The surface this nanobody covers is the exposed edge of a beta strand, together with the loop leading into it and the helices on either side. It offers backbone groups for hydrogen bonding and a mix of hydrophobic and charged side chains. The target is a protein tyrosine phosphatase from a Nitrososphaeria archaeon. All structures here are computer models, and the effects on binding are predictions that no experiment has checked.

Target sequence: MRDRLRSSFYITSHVSPYKTSYKAIYIFNYKWKIEDKLSMSRAGELGRLIRGIMTDRPYNFSWFTEEIAASGRPVNKDQLEWLVKNGIKAIISLTEERLPSKFIEGLGIEYIHYPLIDHEEPSVEQLVELVNLIDQYLKMGKPVLIHCAAGLGRTGTLLASYLVLKKGFNANEAIREVRMKRPGSIEPCQENAVRLLEEYIKINRIK

Starting nanobody: DVQLQASGGGSVQAGGSLRLSCVASQNLSIFTMMGWYRQVPGSQRERVALIFNKGEGYAGSVEGRFTISRDNAKNSIYLQMNNLKPEDSAVYYCRAWTLKDYWGQGTQVTVSS

Predicted complex (target, then binder):
Amino acid sequence: MRDRLRSSFYITSHVSPYKTSYKAIYIFNYKWKIEDKLSMSRAGELGRLIRGIMTDRPYNFSWFTEEIAASGRPVNKDQLEWLVKNGIKAIISLTEERLPSKFIEGLGIEYIHYPLIDHEEPSVEQLVELVNLIDQYLKMGKPVLIHCAAGLGRTGTLLASYLVLKKGFNANEAIREVRMKRPGSIEPCQENAVRLLEEYIKINRIK
Amino acid sequence: DVQLQASGGGSVQAGGSLRLSCVASQNLSIFTMMGWYRQVPGSQRERVALIFNKGEGYAGSVEGRFTISRDNAKNSIYLQMNNLKPEDSAVYYCRAWTLKDYWGQGTQVTVSS
């Protein structure tokens, strides 16, 4: 599968009850013709939802490091319980809409909703904030899951940014490392965000 | 230096609500993260809620009941606490982070059965 699901987004599958109103209008401003892009996005989203329903864990789940995991969007409480049983203590959710509170309550995990715009590059400031949050979880001994819709674009971009900010990678090395461990990660426009982050570090000496 | 002043604590019966406030002596835009923590005697301080420029998050124990927010014009962050339970009783601290940590003085929240 190519990481070139670049077209932009979404058709309703009606398998997701979450309201599209938060940033739904903003999603429609992604240079997508609503029918074309929603259809392509909904087909991919539907496939991920179907696979999620048929497994006990979130779509595309894997450990990126011993303490950082990545996945697509969890689709029910059973998958969140699986994450807890498998050592996840915090979730950073990059999707436009948050997971339902009823699925998160009572699980004893920290849940961060930090929406990033799908198929766009995050700002350097957003990446620095998110990487610092990841680093804080690791210093607290709390393994963290990062997820977006498929666990590839926005999630991969944040993973590469973590390597640049915290592990001394240059941008190209970080992108290659993430793509090797998670094929299909990081859309072409998102590569630029990782490169801008590298430049920002050199100028500002971010610690 | 940055100063944080927390207020709004008090006593309430279970099921009640309180709103905590934290006023910073500096513009909030200088912080990368801000949040609320709480401490019960004999325990470590635990994170309750965080807020960023474009995001927020909560401990699992308060998810769906607490809401963090900010008002940049008033240099303030808030914690709206609804459906309070006795186990929410603690001293609540606000925190702001940039290159170093800044903590407010605690404000006591007591929830009775």

Numbering runs sequentially along each chain and follows no antibody scheme. At the start, binder E56, Y58 and G60 form backbone-to-backbone hydrogen bonds with target H113, Y111 and I109. Binder F52 rests against target I112, Y114, E129 and L133, while the framework residues R47 and E63 form salt bridges with target E110 and R98. Every substitution is in the binder, and each trial is built on and compared with the current lead, initially this design.

Trial 1, D101S in CDR3, ranks far higher and becomes the current lead. Neither aspartate nor serine keeps a steady contact with the target here. The change removes a negative charge, but the contacts do not explain the gain.

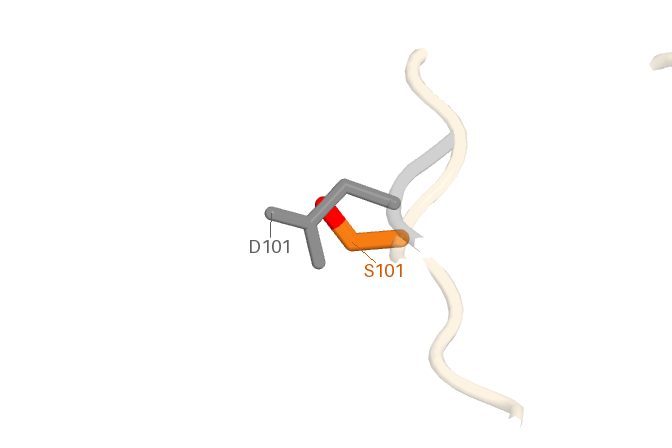
D101S, with no target residue near enough to draw; in the close-ups, old side chains are gray, new ones orange and target residues blue. Dashes in these pictures mark polar contacts in a single prediction; the discussion ignores those that don't recur across predictions.

Trial 2 pairs F52I with N53K in CDR2 and ranks higher, so both are carried forward. The smaller isoleucine keeps target Y114 and E129 but gives up I112 and L133. Asparagine hydrogen-bonded to target E129; lysine has a backbone hydrogen bond to that residue and adds a salt bridge to E125, a good match for this acidic helix. Binder K54 also gains contact with target Y114, and binder G60 a backbone bond with target G106. This trial cannot divide the credit.

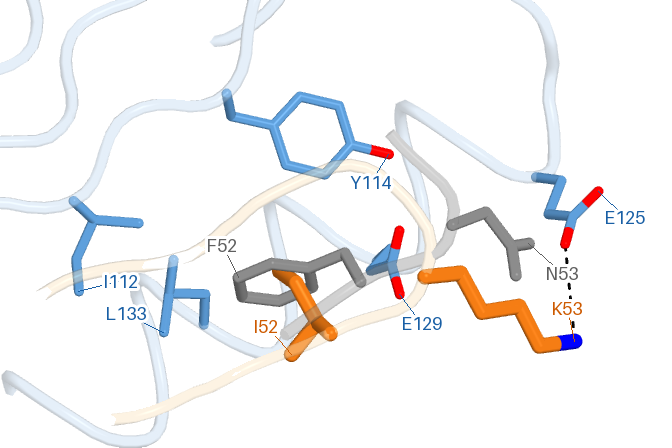
F52I and N53K with target I112, Y114, E125, E129 and L133.

With K54L, also in CDR2, trial 3 ranks lower, and the current lead stands. Leucine lies against target Y114, as lysine did, and touches Q126 as well. The extra contact brings no benefit, perhaps because a branched, nonpolar group fits poorly beside the polar helix.

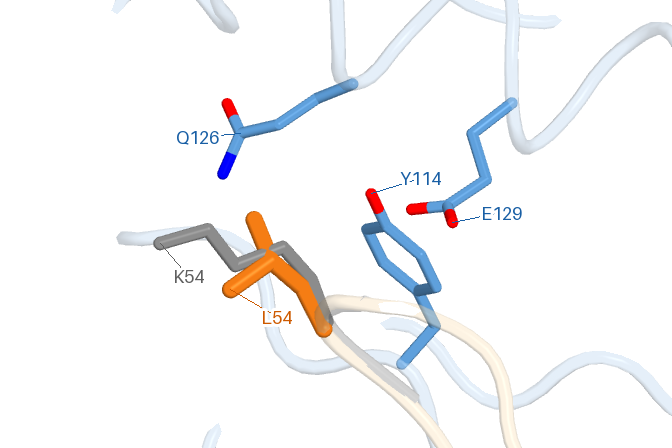
K54L beside target Y114, Q126 and E129.

Trial 4, K54G, ranks higher and gives a new current lead. The side-chain contact with target Y114 disappears, and a backbone hydrogen bond to target E129 forms. Glycine's small size and flexibility plausibly let the loop turn its backbone toward the glutamate.

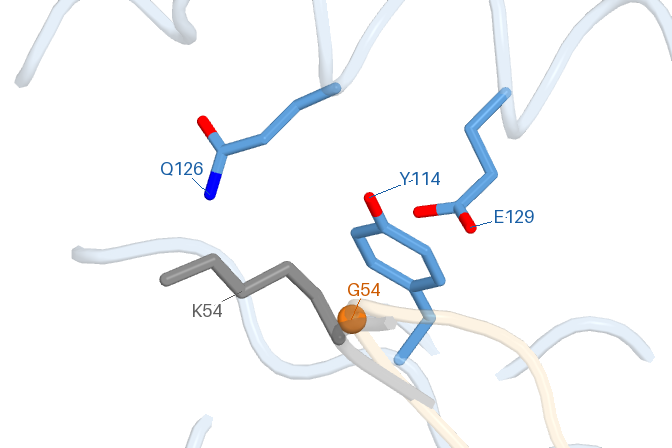
K54G among target Y114, Q126 and E129.

G54I and G55P together rank far lower in trial 5 and are dropped. Binder G54 supplied a backbone bond to target E129 and G55 only grazed H113 and Y114; the variant has no reliably modeled binding position. Isoleucine and proline both restrict the backbone, so either could distort the loop.

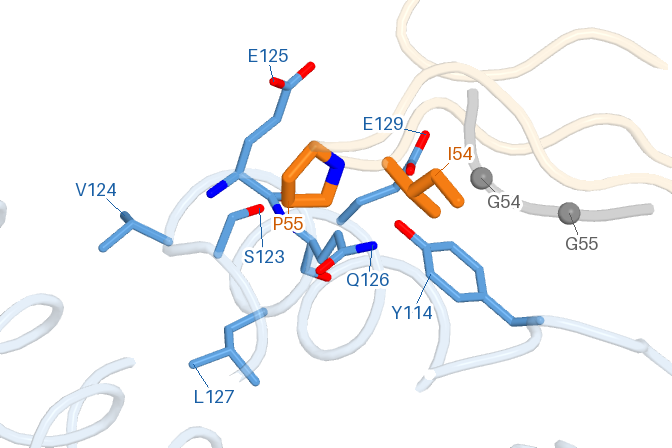
G54I and G55P, laid onto the earlier design's pose, with target Y114 and S123 through L127, plus E129.

Trial 6 makes G57N in CDR2, which ranks far lower and is discarded. The glycine only brushed target Y111 and I112, yet with asparagine the complex cannot be modeled with confidence. Position 57 lies between two binder residues that pair with the target strand, where there may be no room for a side chain.

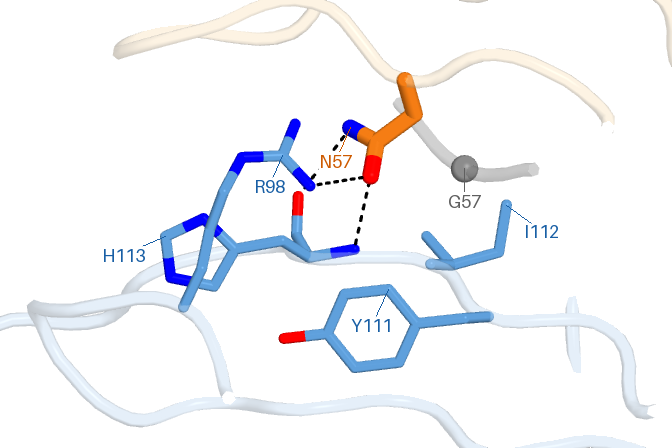
G57N near target R98, Y111, I112 and H113.

G55S, in trial 7, ranks far lower and is not kept. Where glycine skimmed target H113 and Y114, serine presses against Y114, and binder I52 picks up target I112 and L133. However, binder K53 and G54 lose their backbone bonds to target E129, and binder E56 loses the salt bridge it makes with target R98 in the current lead. Even a small side chain appears to unsettle the loop.

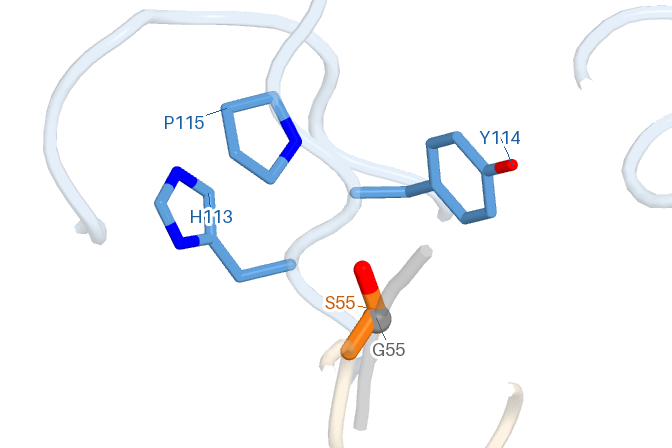
G55S next to target H113, Y114 and P115.

Trial 8 combines G54S with Y58E in CDR2 and ranks far lower, leaving the current lead in place. The original residues made backbone bonds to target E129 and Y111, respectively; the variant finds no dependable placement. Serine may constrain the turn, and glutamate generally favors strands less than tyrosine does, but their effects cannot be separated.

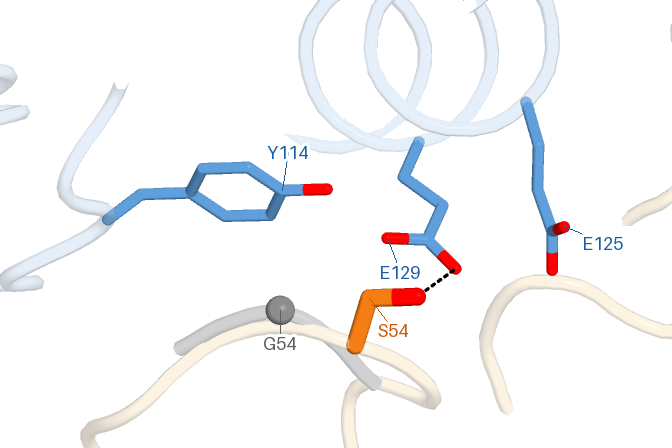
G54S with target Y114, E125 and E129.

The CDR2 pair E56T and Y58R ranks far lower in trial 9, and neither is retained. Threonine preserves the backbone bond with target H113 but replaces the salt bridge to R98 with a hydrogen bond. Arginine loses the backbone pairing with target Y111 and has no steady contact. The nanobody shifts: its I52 leaves target Y114 and E129, and its G60 lets go of G106. New contacts, from binder T32 to target E129 and from binder M33 and W97 to target N132, apparently do not compensate.

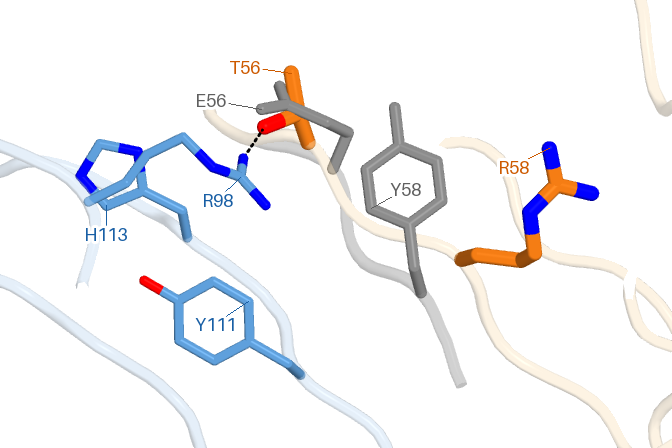
E56T and Y58R with target R98, Y111 and H113.

For I52Y, trial 10, the design ranks far lower, so isoleucine stays. Isoleucine nestled against target Y114 and E129, whereas tyrosine leaves the binding position uncertain. Phenylalanine was accommodated here in the starting design, which suggests that the added hydroxyl is too bulky or too polar for the site.

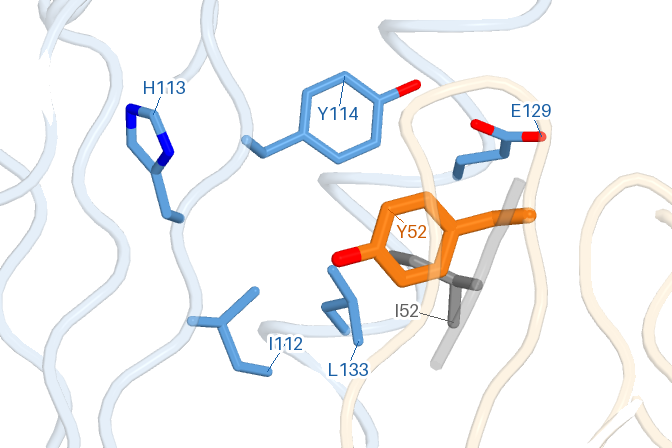
I52Y among target I112, H113, Y114, E129 and L133.

Trial 11, A59V in CDR2, ranks about the same and is not adopted. Both residues make only glancing contact with target I109 and E110, so the extra bulk seems tolerated but unused.

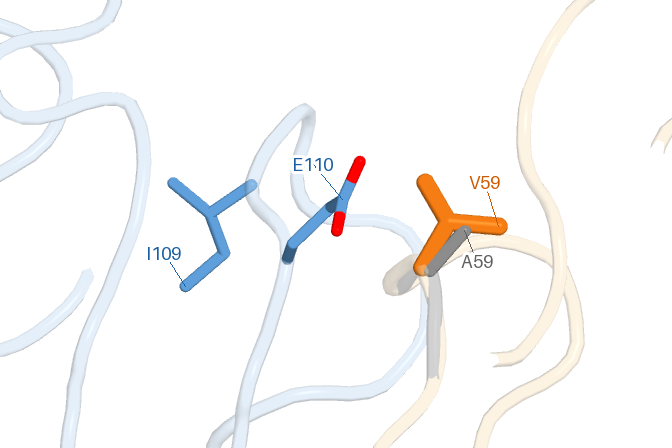
A59V beside target I109 and E110.

L50V with G55Y, both in CDR2, ranks far lower in trial 12 and is set aside. Binder L50 lightly touched target L133 and Y137, as G55 did H113 and Y114; no convincing complex emerges for the variant. Given the result with serine, tyrosine at 55 is the likelier cause, though valine is not tested alone.

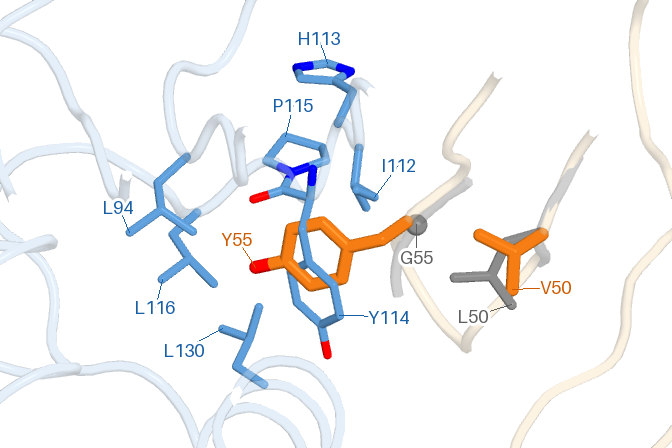
G55Y and L50V, laid onto the earlier design's pose, with target L94, I112 through L116, and L130.

In trial 13, G55A ranks far lower, and the glycine remains. Alanine makes fuller contact, with target I112 and Y114, but the salt bridge from binder E56 to target R98 is lost, as with serine. That a single methyl group costs so much suggests a need for glycine's tight fit or backbone freedom.

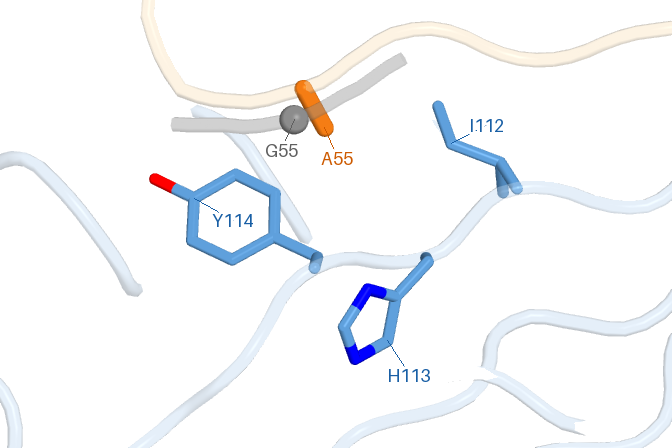
G55A with target I112, H113 and Y114.

I52R ranks far lower in trial 14 and is rejected. Isoleucine's contacts with target Y114 and E129 give way to a complex with no trustworthy arrangement. Although E129 could offer a countercharge, a long, charged side chain probably fits badly in this largely hydrophobic spot.

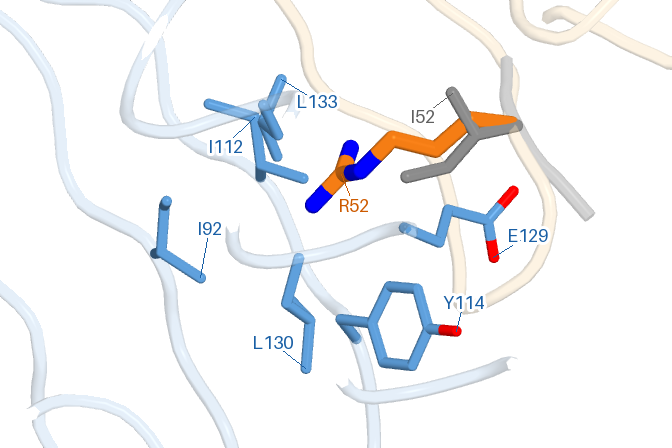
I52R, laid onto the earlier design's pose, with target I92, I112, Y114, E129, L130 and L133.

Trial 15 places T98R in the binder's CDR3; it ranks about level with the current lead, which stays. Neither side chain engages the target steadily. Binder R47 loses a contact with target M140, at no evident cost.

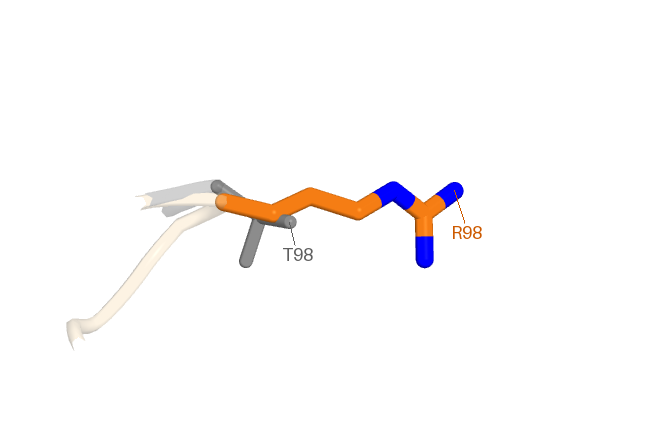
Binder T98R, with no target residue near enough to draw.

Combining I52F with T98R, trial 16 ranks lower and is not carried forward. Phenylalanine touches target I112, E129 and L133 but loses Y114, while the new arginine again has no steady partner. Since T98R alone made little difference, the drop probably comes from phenylalanine, suggesting that the compact isoleucine suits this loop better.

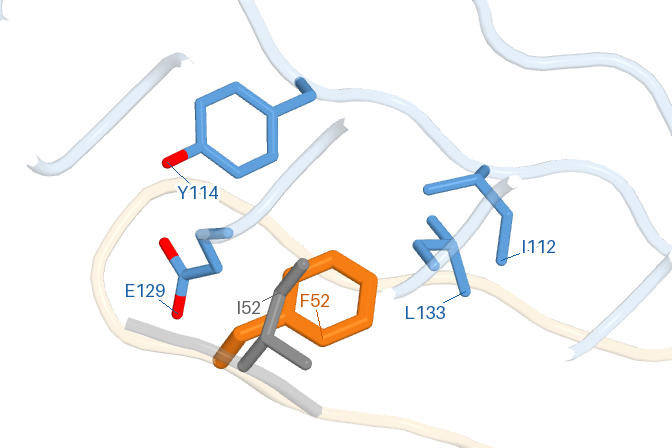
I52F with target I112, Y114, E129 and L133.

Trial 17, K53Q plus G55A, ranks far lower, and the current lead holds. Neutral glutamine keeps the backbone bond to target E129 but loses lysine's contact and salt bridge with E125. Alanine leans on target Y114, and binder E56 again loses its salt bridge to target R98. G55A alone already causes a large drop, so the cost of K53Q is unknown.

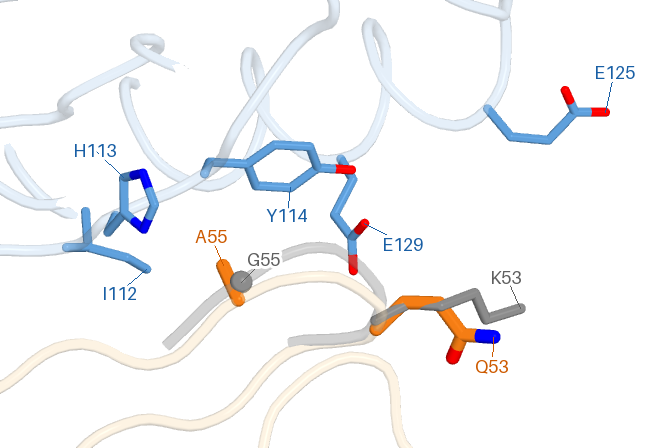
K53Q and G55A with target I112, H113, Y114, E125 and E129.

The best design overall comes from trial 4 and carries D101S, F52I, N53K and K54G. It ranks far higher than the start, and its interface is predicted with confidence.

Final nanobody: DVQLQASGGGSVQAGGSLRLSCVASQNLSIFTMMGWYRQVPGSQRERVALIIKGGEGYAGSVEGRFTISRDNAKNSIYLQMNNLKPEDSAVYYCRAWTLKSYWGQGTQVTVSS

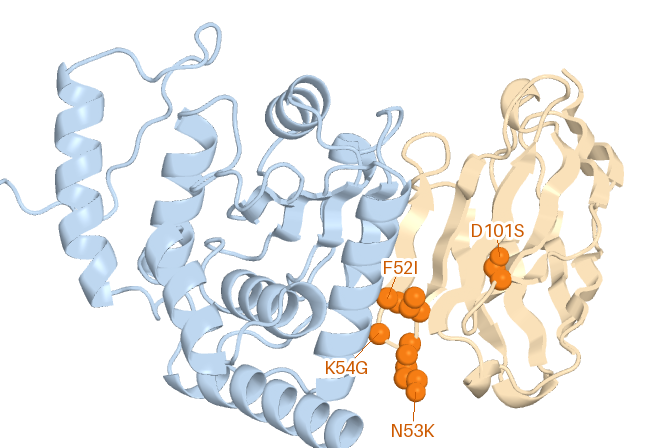
The whole final complex, with the target pale blue, the binder pale orange and side chains that differ from the start as orange spheres.

For this target, the predictions favor a binder whose backbone follows the strand edge, with E56, Y58 and G60 bonded to target H113, Y111, I109 and G106. Around that pairing, the charges are complementary: binder K53 meets target E125, R47 meets E110, and E56 and E63 meet R98. Binder M33 and R47 also engage target Q136, and binder E63 lies against target S101, I104 and E105. These framework and CDR1 contacts are never tested by substitution, and the contributions of binder K53, E56 and Y58 are not isolated.

The clearest predicted preferences concern size: a compact hydrophobic residue at binder position 52, against target Y114 and E129, and glycine at 54, 55 and 57. Serine is favored over aspartate at binder position 101, for reasons the contacts do not reveal. The models argue against aromatic or long, charged residues at 52, against adding side chains at the three glycines, and against gaining contacts at the expense of the loop's backbone bonds and salt bridges.